User: The target is a START-like domain-containing protein from Bacteroidales: MKKEKFHIEYIFDKVSRRSLWNHLTTALGLSAWFADEVIINDNLYTFKWSKEAQEATVIDSKPENFIRYRWVDEEDENAYFEFIIHTIELTGSTALEITDFSEPGEKKDSINLWDSQVEDLKRTLGI

The starting nanobody, numbered sequentially, is: EVQLVESGGGLVQPGGSLTLSCAASGSDFILAYMAWYRQAPGKKRELVAGISPRGSTVYMDSVKGRFTISRDNAKNSVYLQMNSLRAEDTAVYYCAAAWIMLGARFRYWGQGTLVTVSS

Here is the predicted structure of the unmutated complex.
Amino acid sequence: MKKEKFHIEYIFDKVSRRSLWNHLTTALGLSAWFADEVIINDNLYTFKWSKEAQEATVIDSKPENFIRYRWVDEEDENAYFEFIIHTIELTGSTALEITDFSEPGEKKDSINLWDSQVEDLKRTLGI
Amino acid sequence: EVQLVESGGGLVQPGGSLTLSCAASGSDFILAYMAWYRQAPGKKRELVAGISPRGSTVYMDSVKGRFTISRDNAKNSVYLQMNSLRAEDTAVYYCAAAWIMLGARFRYWGQGTLVTVSS
Repeated sequence: MKKEKFHIEYIFDKVSRRSLWNHLTTALGLSAWFADEVIINDNLYTFKWSKEAQEATVIDSKPENFIRYRWVDEEDENAYFEFIIHTIELTGSTALEITDFSEPGEKKDSINLWDSQVEDLKRTLGI
Repeated sequence: EVQLVESGGGLVQPGGSLTLSCAASGSDFILAYMAWYRQAPGKKRELVAGISPRGSTVYMDSVKGRFTISRDNAKNSVYLQMNSLRAEDTAVYYCAAAWIMLGARFRYWGQGTLVTVSS
């Protein structure tokens, strides 16, 4: 089954690139909003909750710019999820661009769920 | 192992109400992202409502103002209150859960409960 790529952008007012980067890439930062515990061995991220775990590999990254992950159990060889951080030059605001893949026809549902998760991330960041 | 069991489905007239329940067992529920999906015959499944561990909610447009998702962490349960039901709400409704989630990657699904809205 081939998944469909989509992109979303969020504005993080009064949040530094470094702070946002840390919450998307470090064990401490990710465990503040995404998982109970995160273990990182090189490019392998193990996200743990209770007795469950999911693993993702980092496909590519550039510090404070972007990081691209792929779930180990992903069946679509072209699918990944990616965070890109940039500064909006006109306003100076930090922006987060998310790329993800959804089942055909589920793109709007996936965007709605990302909106909820980003709201939780913003609360964790104090905004 | 984690299990999700839905209940509360049935036959109801247009304009009526139903409350769906989903009971989770086999792990701590309090940190899970929970959702209700539905699938009508011949259609793709669709997200009806979701609720985060922190209580943030999302709803599909056609159910906003009519459906309410809620959770009771002490009972490891999530609920979908469905009011002003319409024939188009007829579907099998599924409870879904993810403890580790980015986007829409629900790993645990219930067996479904049928809601039929008919005169």

All structures and outcomes here are computed, with no experiment behind them.

In CDR2, the binder's R54 hydrogen-bonds to the backbone of target A32 and rests against D120. Which direction does affinity move with R54N?

Advisor: Downward, in the prediction. The variant has no reliable binding position, perhaps because asparagine is too short to reach that backbone. The starting design remains the incumbent, the best so far and the base for the next edit.

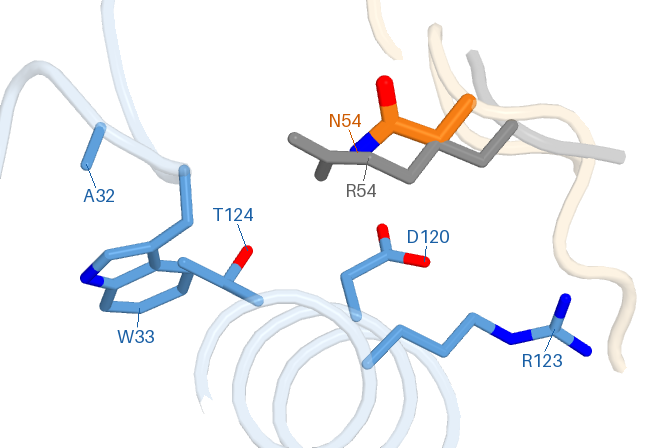
R54N near target A32, D120 and R123, with the old side chain gray, the new one orange and target residues blue. Each close-up shows one of several predicted models, with close polar atoms joined by dashes; a bond that most other predictions lack is treated as absent in the text.

User: The binder's S56, also in CDR2, hydrogen-bonds to target D120 and R123. Is binding tighter, looser or the same with S56V?

Advisor: Predicted to be looser, with the docking left uncertain. Valine has no hydroxyl, so it probably forfeits the bonds to these charged residues.

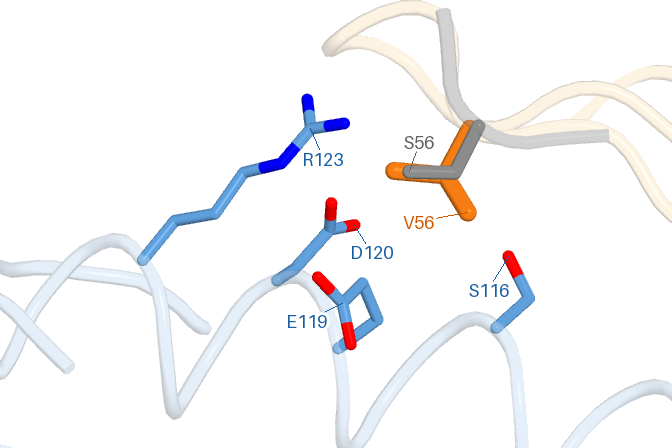
S56V beside target S116, E119, D120 and R123.

User: In CDR3, W99 lies against target W49. Does W99R help or hurt?

Advisor: It hurts predicted binding, and no dependable complex emerges. A flexible, charged arginine is likely a poor substitute for a broad ring against another tryptophan.

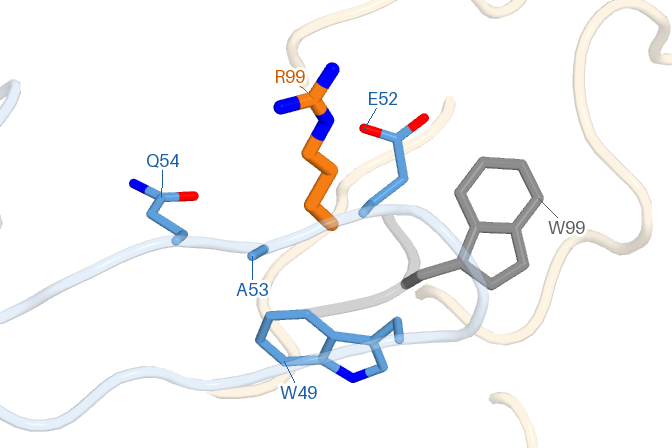
W99R with target W49, E52 and Q54.

User: Its CDR3 neighbour I100 nestles among target F34, F47, W49 and Q54. Does I100R make this a better binder?

Advisor: No, it is expected to be a worse one. Its placement is unresolved, but burying a charge in this largely aromatic patch is probably costly.

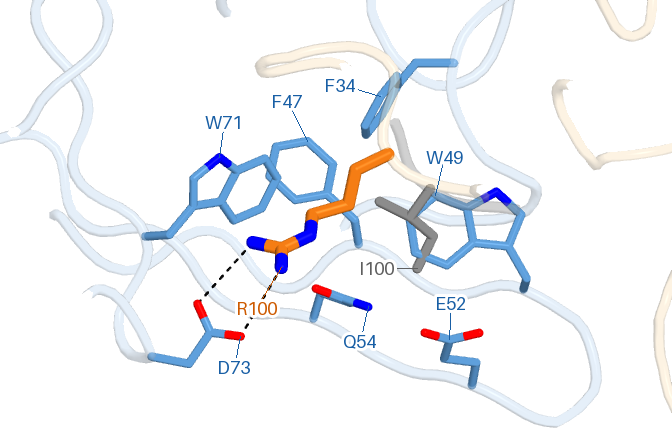
I100R among target F34, F47, W49, Q54 and W71.

User: A104 in CDR3 only grazes target S110 and L113. Is binding better after A104Y, or not?

Advisor: It is predicted to be far worse, with no convincing fit. Light contact need not mean spare room, and tyrosine may crowd the target or distort the loop.

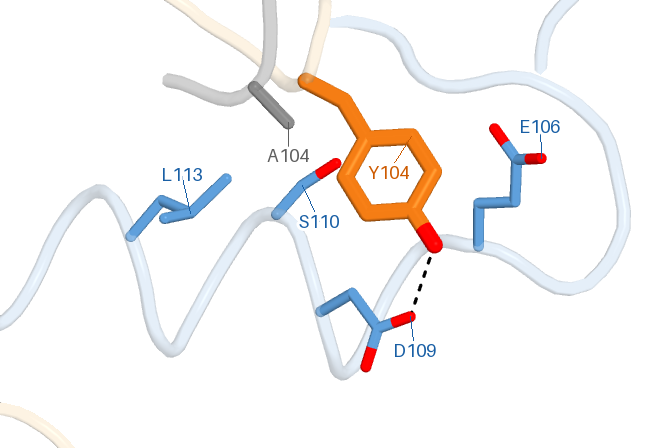
A104Y near target D109, S110 and L113.

User: L102 in CDR3 touches target F34, W71, F81, F83 and W114. Which way does affinity move with L102I?

Advisor: Computed affinity moves down. Isoleucine keeps the other aromatic partners but loses F83, and a new backbone hydrogen bond from binder R54 to target R123 does not make up the difference. Both side chains are hydrophobic, so shape seems to matter.

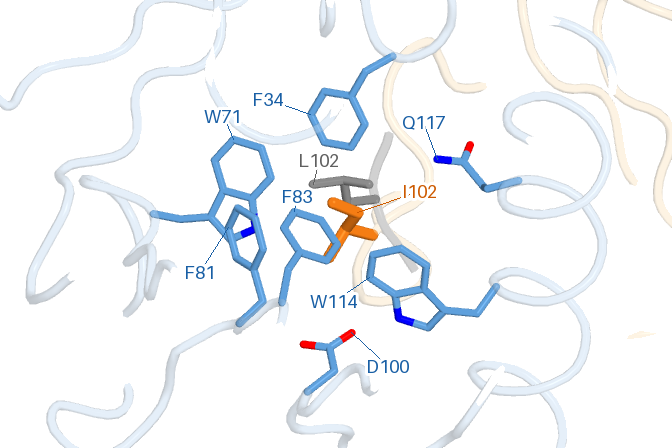
L102I among target F34, W71, F81, F83 and W114.

User: G103 in CDR3 brushes target D100, W114 and Q117. What is the verdict on G103F: tighter, looser or the same?

Advisor: Looser, as modelled, and the nanobody finds no clear seat. The ring may not fit here, or the loop may need glycine's backbone freedom.

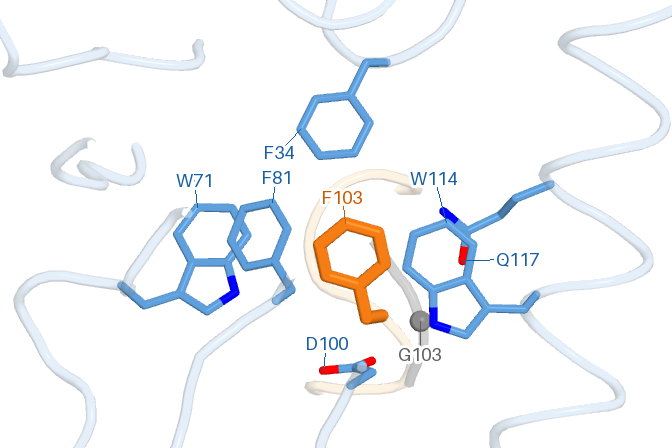
G103F near target F34, D100, W114 and Q117.

User: G103A puts just a methyl group at that same lightly touching position. Does it help or hurt?

Advisor: It also hurts in the prediction, again leaving the arrangement in doubt. Since even alanine is disfavored, the position likely needs glycine's tiny size or unusual backbone angles.

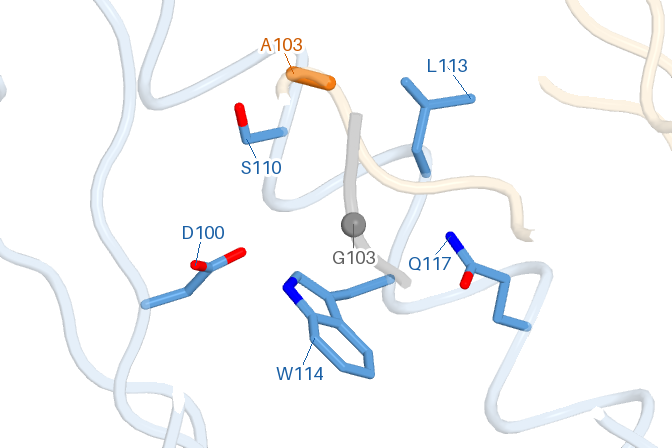
G103A laid onto the earlier design's pose, near target D100, W114 and Q117.

User: Back at the binder's W99, which leans on target W49, does W99I make a better binder?

Advisor: No, a far worse one by prediction, with no trustworthy docking. Together with W99R, this suggests that tryptophan's large, flat surface matters and hydrophobicity alone is insufficient.

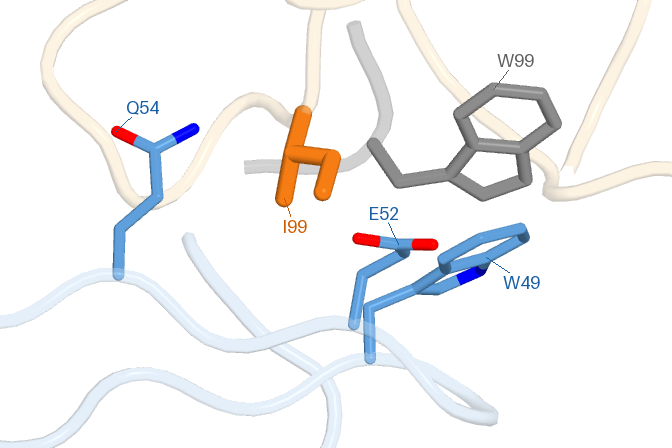
W99I laid onto the earlier design's pose, beside target W49, E52 and Q54.

User: M101 in CDR3 sits against target L113 and Q117. Is binding better after M101P, or not?

Advisor: Yes, predicted binding is far better, and this variant becomes the incumbent. Proline keeps both helix contacts. Elsewhere, binder D28 gains a hydrogen bond to target S50, while binder R54 bonds to the backbone of target S31 and meets W33. Binder L102 loses target W71 and F81, and binder Y108 loses its bond to target E52. Proline may stiffen CDR3 in a shape that seats the whole nanobody better.

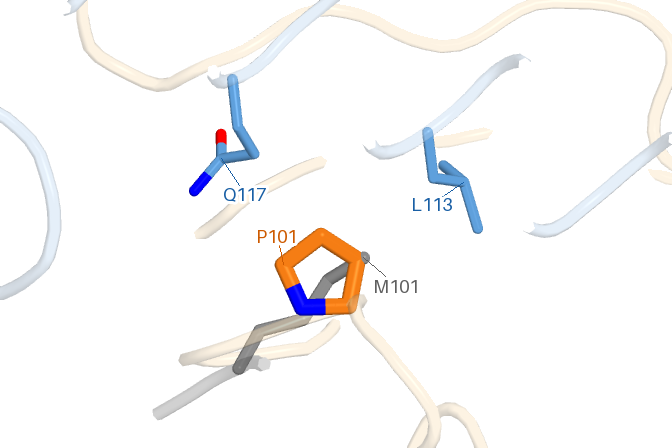
M101P by target L113 and Q117, with the old binder laid onto the new pose.

User: In CDR1, Y33 contacts target L113 and S116, hydrogen-bonding to the latter. Where does affinity go when Y33F is added to the incumbent?

Advisor: Sharply downward, as computed. The ring keeps both contacts, but the hydrogen bond disappears, and binder L31 loses target W49. The hydroxyl probably helps position CDR1.

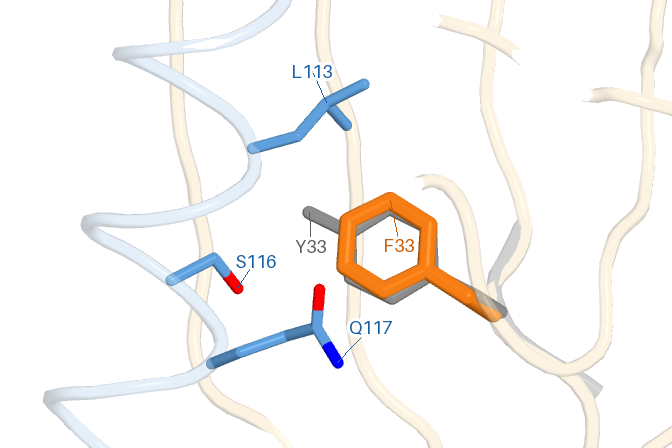
Y33F against target L113, S116 and Q117.

User: The binder's L102 now rests on target F34 and W114. Is L102G tighter, looser or the same?

Advisor: Much looser in the prediction, with no settled binding mode. Removing the side chain likely empties a hydrophobic pocket and slackens the loop. As with L102I, leucine appears the better fit.

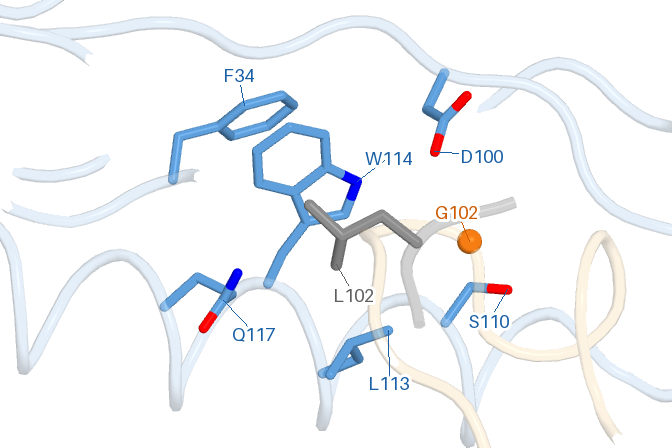
L102G near target F34, L113, W114 and Q117.

User: L31 in CDR1 touches target D36, W49 and S50. Does L31F help or hurt?

Advisor: It hurts modelled binding. Phenylalanine touches the same residues, so the contacts do not explain the decline.

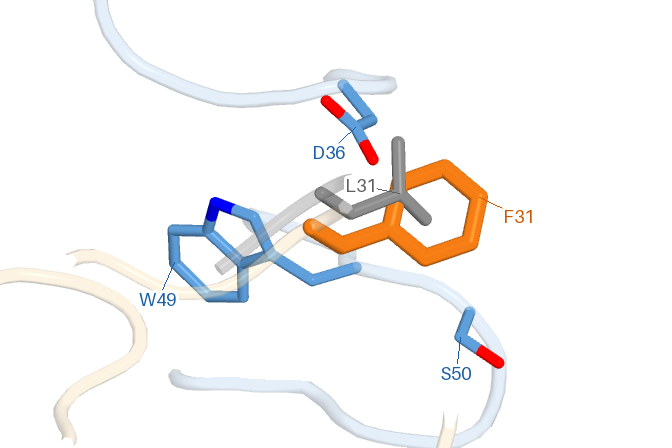
L31F beside target D36, W49 and S50.

User: In the incumbent, I100 contacts target F34, F47, W49 and W71. Does I100R make a better binder in this setting?

Advisor: No, the prediction is a far worse one that cannot be placed with confidence. Arginine is disfavored with or without M101P, strengthening the inference that this patch needs a nonpolar partner.

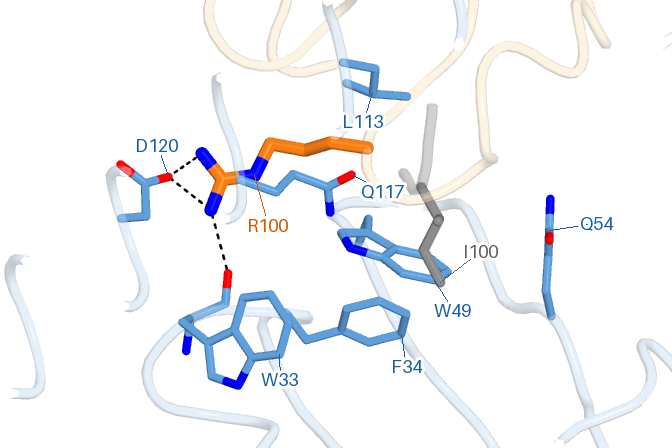
I100R with target W33, F34, W49 and Q117.

User: G55 in CDR2 makes only glancing contact with target R123. Is binding better after G55L, or not?

Advisor: Better, the prediction says, so G55L joins M101P in the incumbent. Leucine itself still hardly reaches target R123, but the backbone of binder R54 gains a hydrogen bond to it. The benefit may come from a shift in the loop, though the same bond appears with L102I without a net gain.

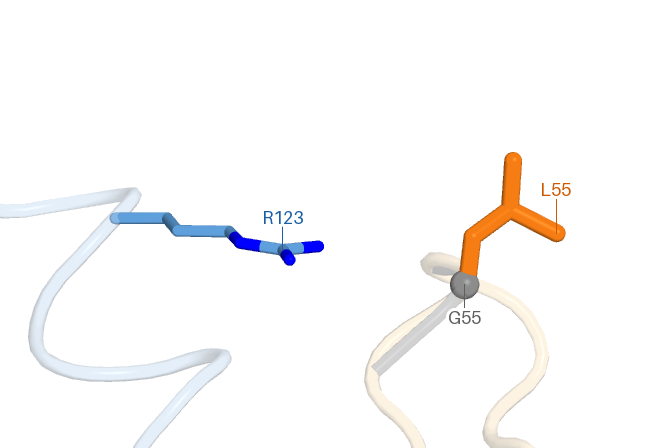
G55L next to target R123.

User: F106 in CDR3 presses on target L113. Which direction does affinity move with F106E?

Advisor: Predicted affinity falls steeply, and the complex is poorly defined. Glutamate likely replaces a hydrophobic contact with a charge that leucine cannot satisfy.

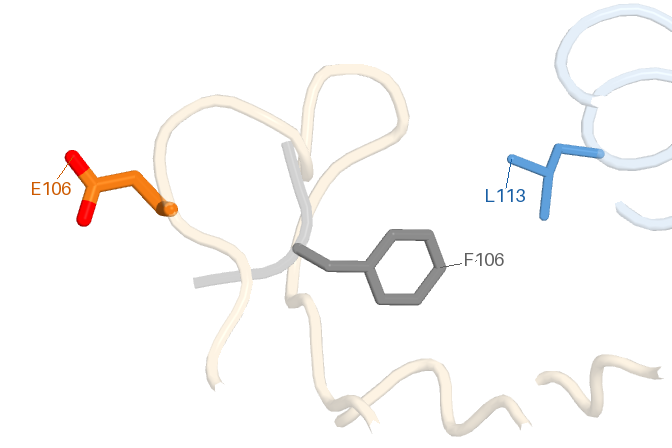
F106E laid onto the earlier design's pose, beside target L113.

User: Which design is best overall?

Advisor: The one carrying M101P and G55L, which has a confidently modelled interface and is predicted to bind far better than the start: EVQLVESGGGLVQPGGSLTLSCAASGSDFILAYMAWYRQAPGKKRELVAGISPRLSTVYMDSVKGRFTISRDNAKNSVYLQMNSLRAEDTAVYYCAAAWIPLGARFRYWGQGTLVTVSS

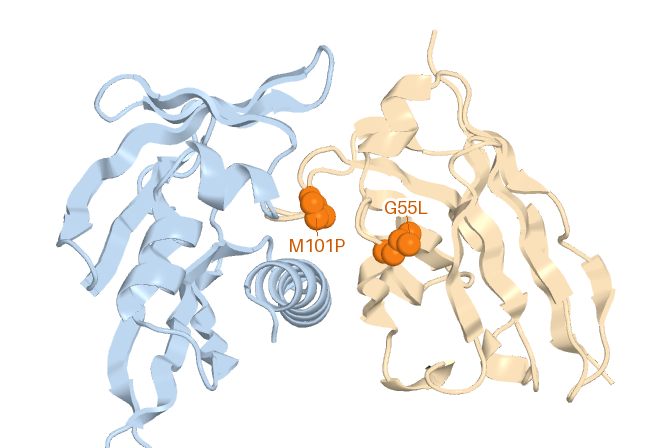
The final complex, with the target pale blue, the binder pale orange and the side chains changed by M101P and G55L as orange spheres.

User: What does this target want from a binder?

Advisor: The predictions favor a closely fitted, hydrophobic CDR3. The binder's W99 offers a broad ring to target W49, while binder I100 and L102 fit aliphatic side chains among target F34, W49, W71 and W114. Binder P101 and F106 cover target L113, with proline probably also shaping the loop.

They also favor specific hydrogen bonds: the hydroxyl of binder Y33 to target S116, those of binder S52 and S56 to target D120, and that of S56 to target R123 too. The binder's long R54 reaches the target backbone around S31 to A35, and leucine is preferred over the alternatives seen at binder positions 31 and 55.

They disfavor charges at binder positions 99, 100 and 106, added bulk at G103 or A104, reshaping or trimming W99 or L102, shortening R54, and removing the hydroxyl from Y33 or S56.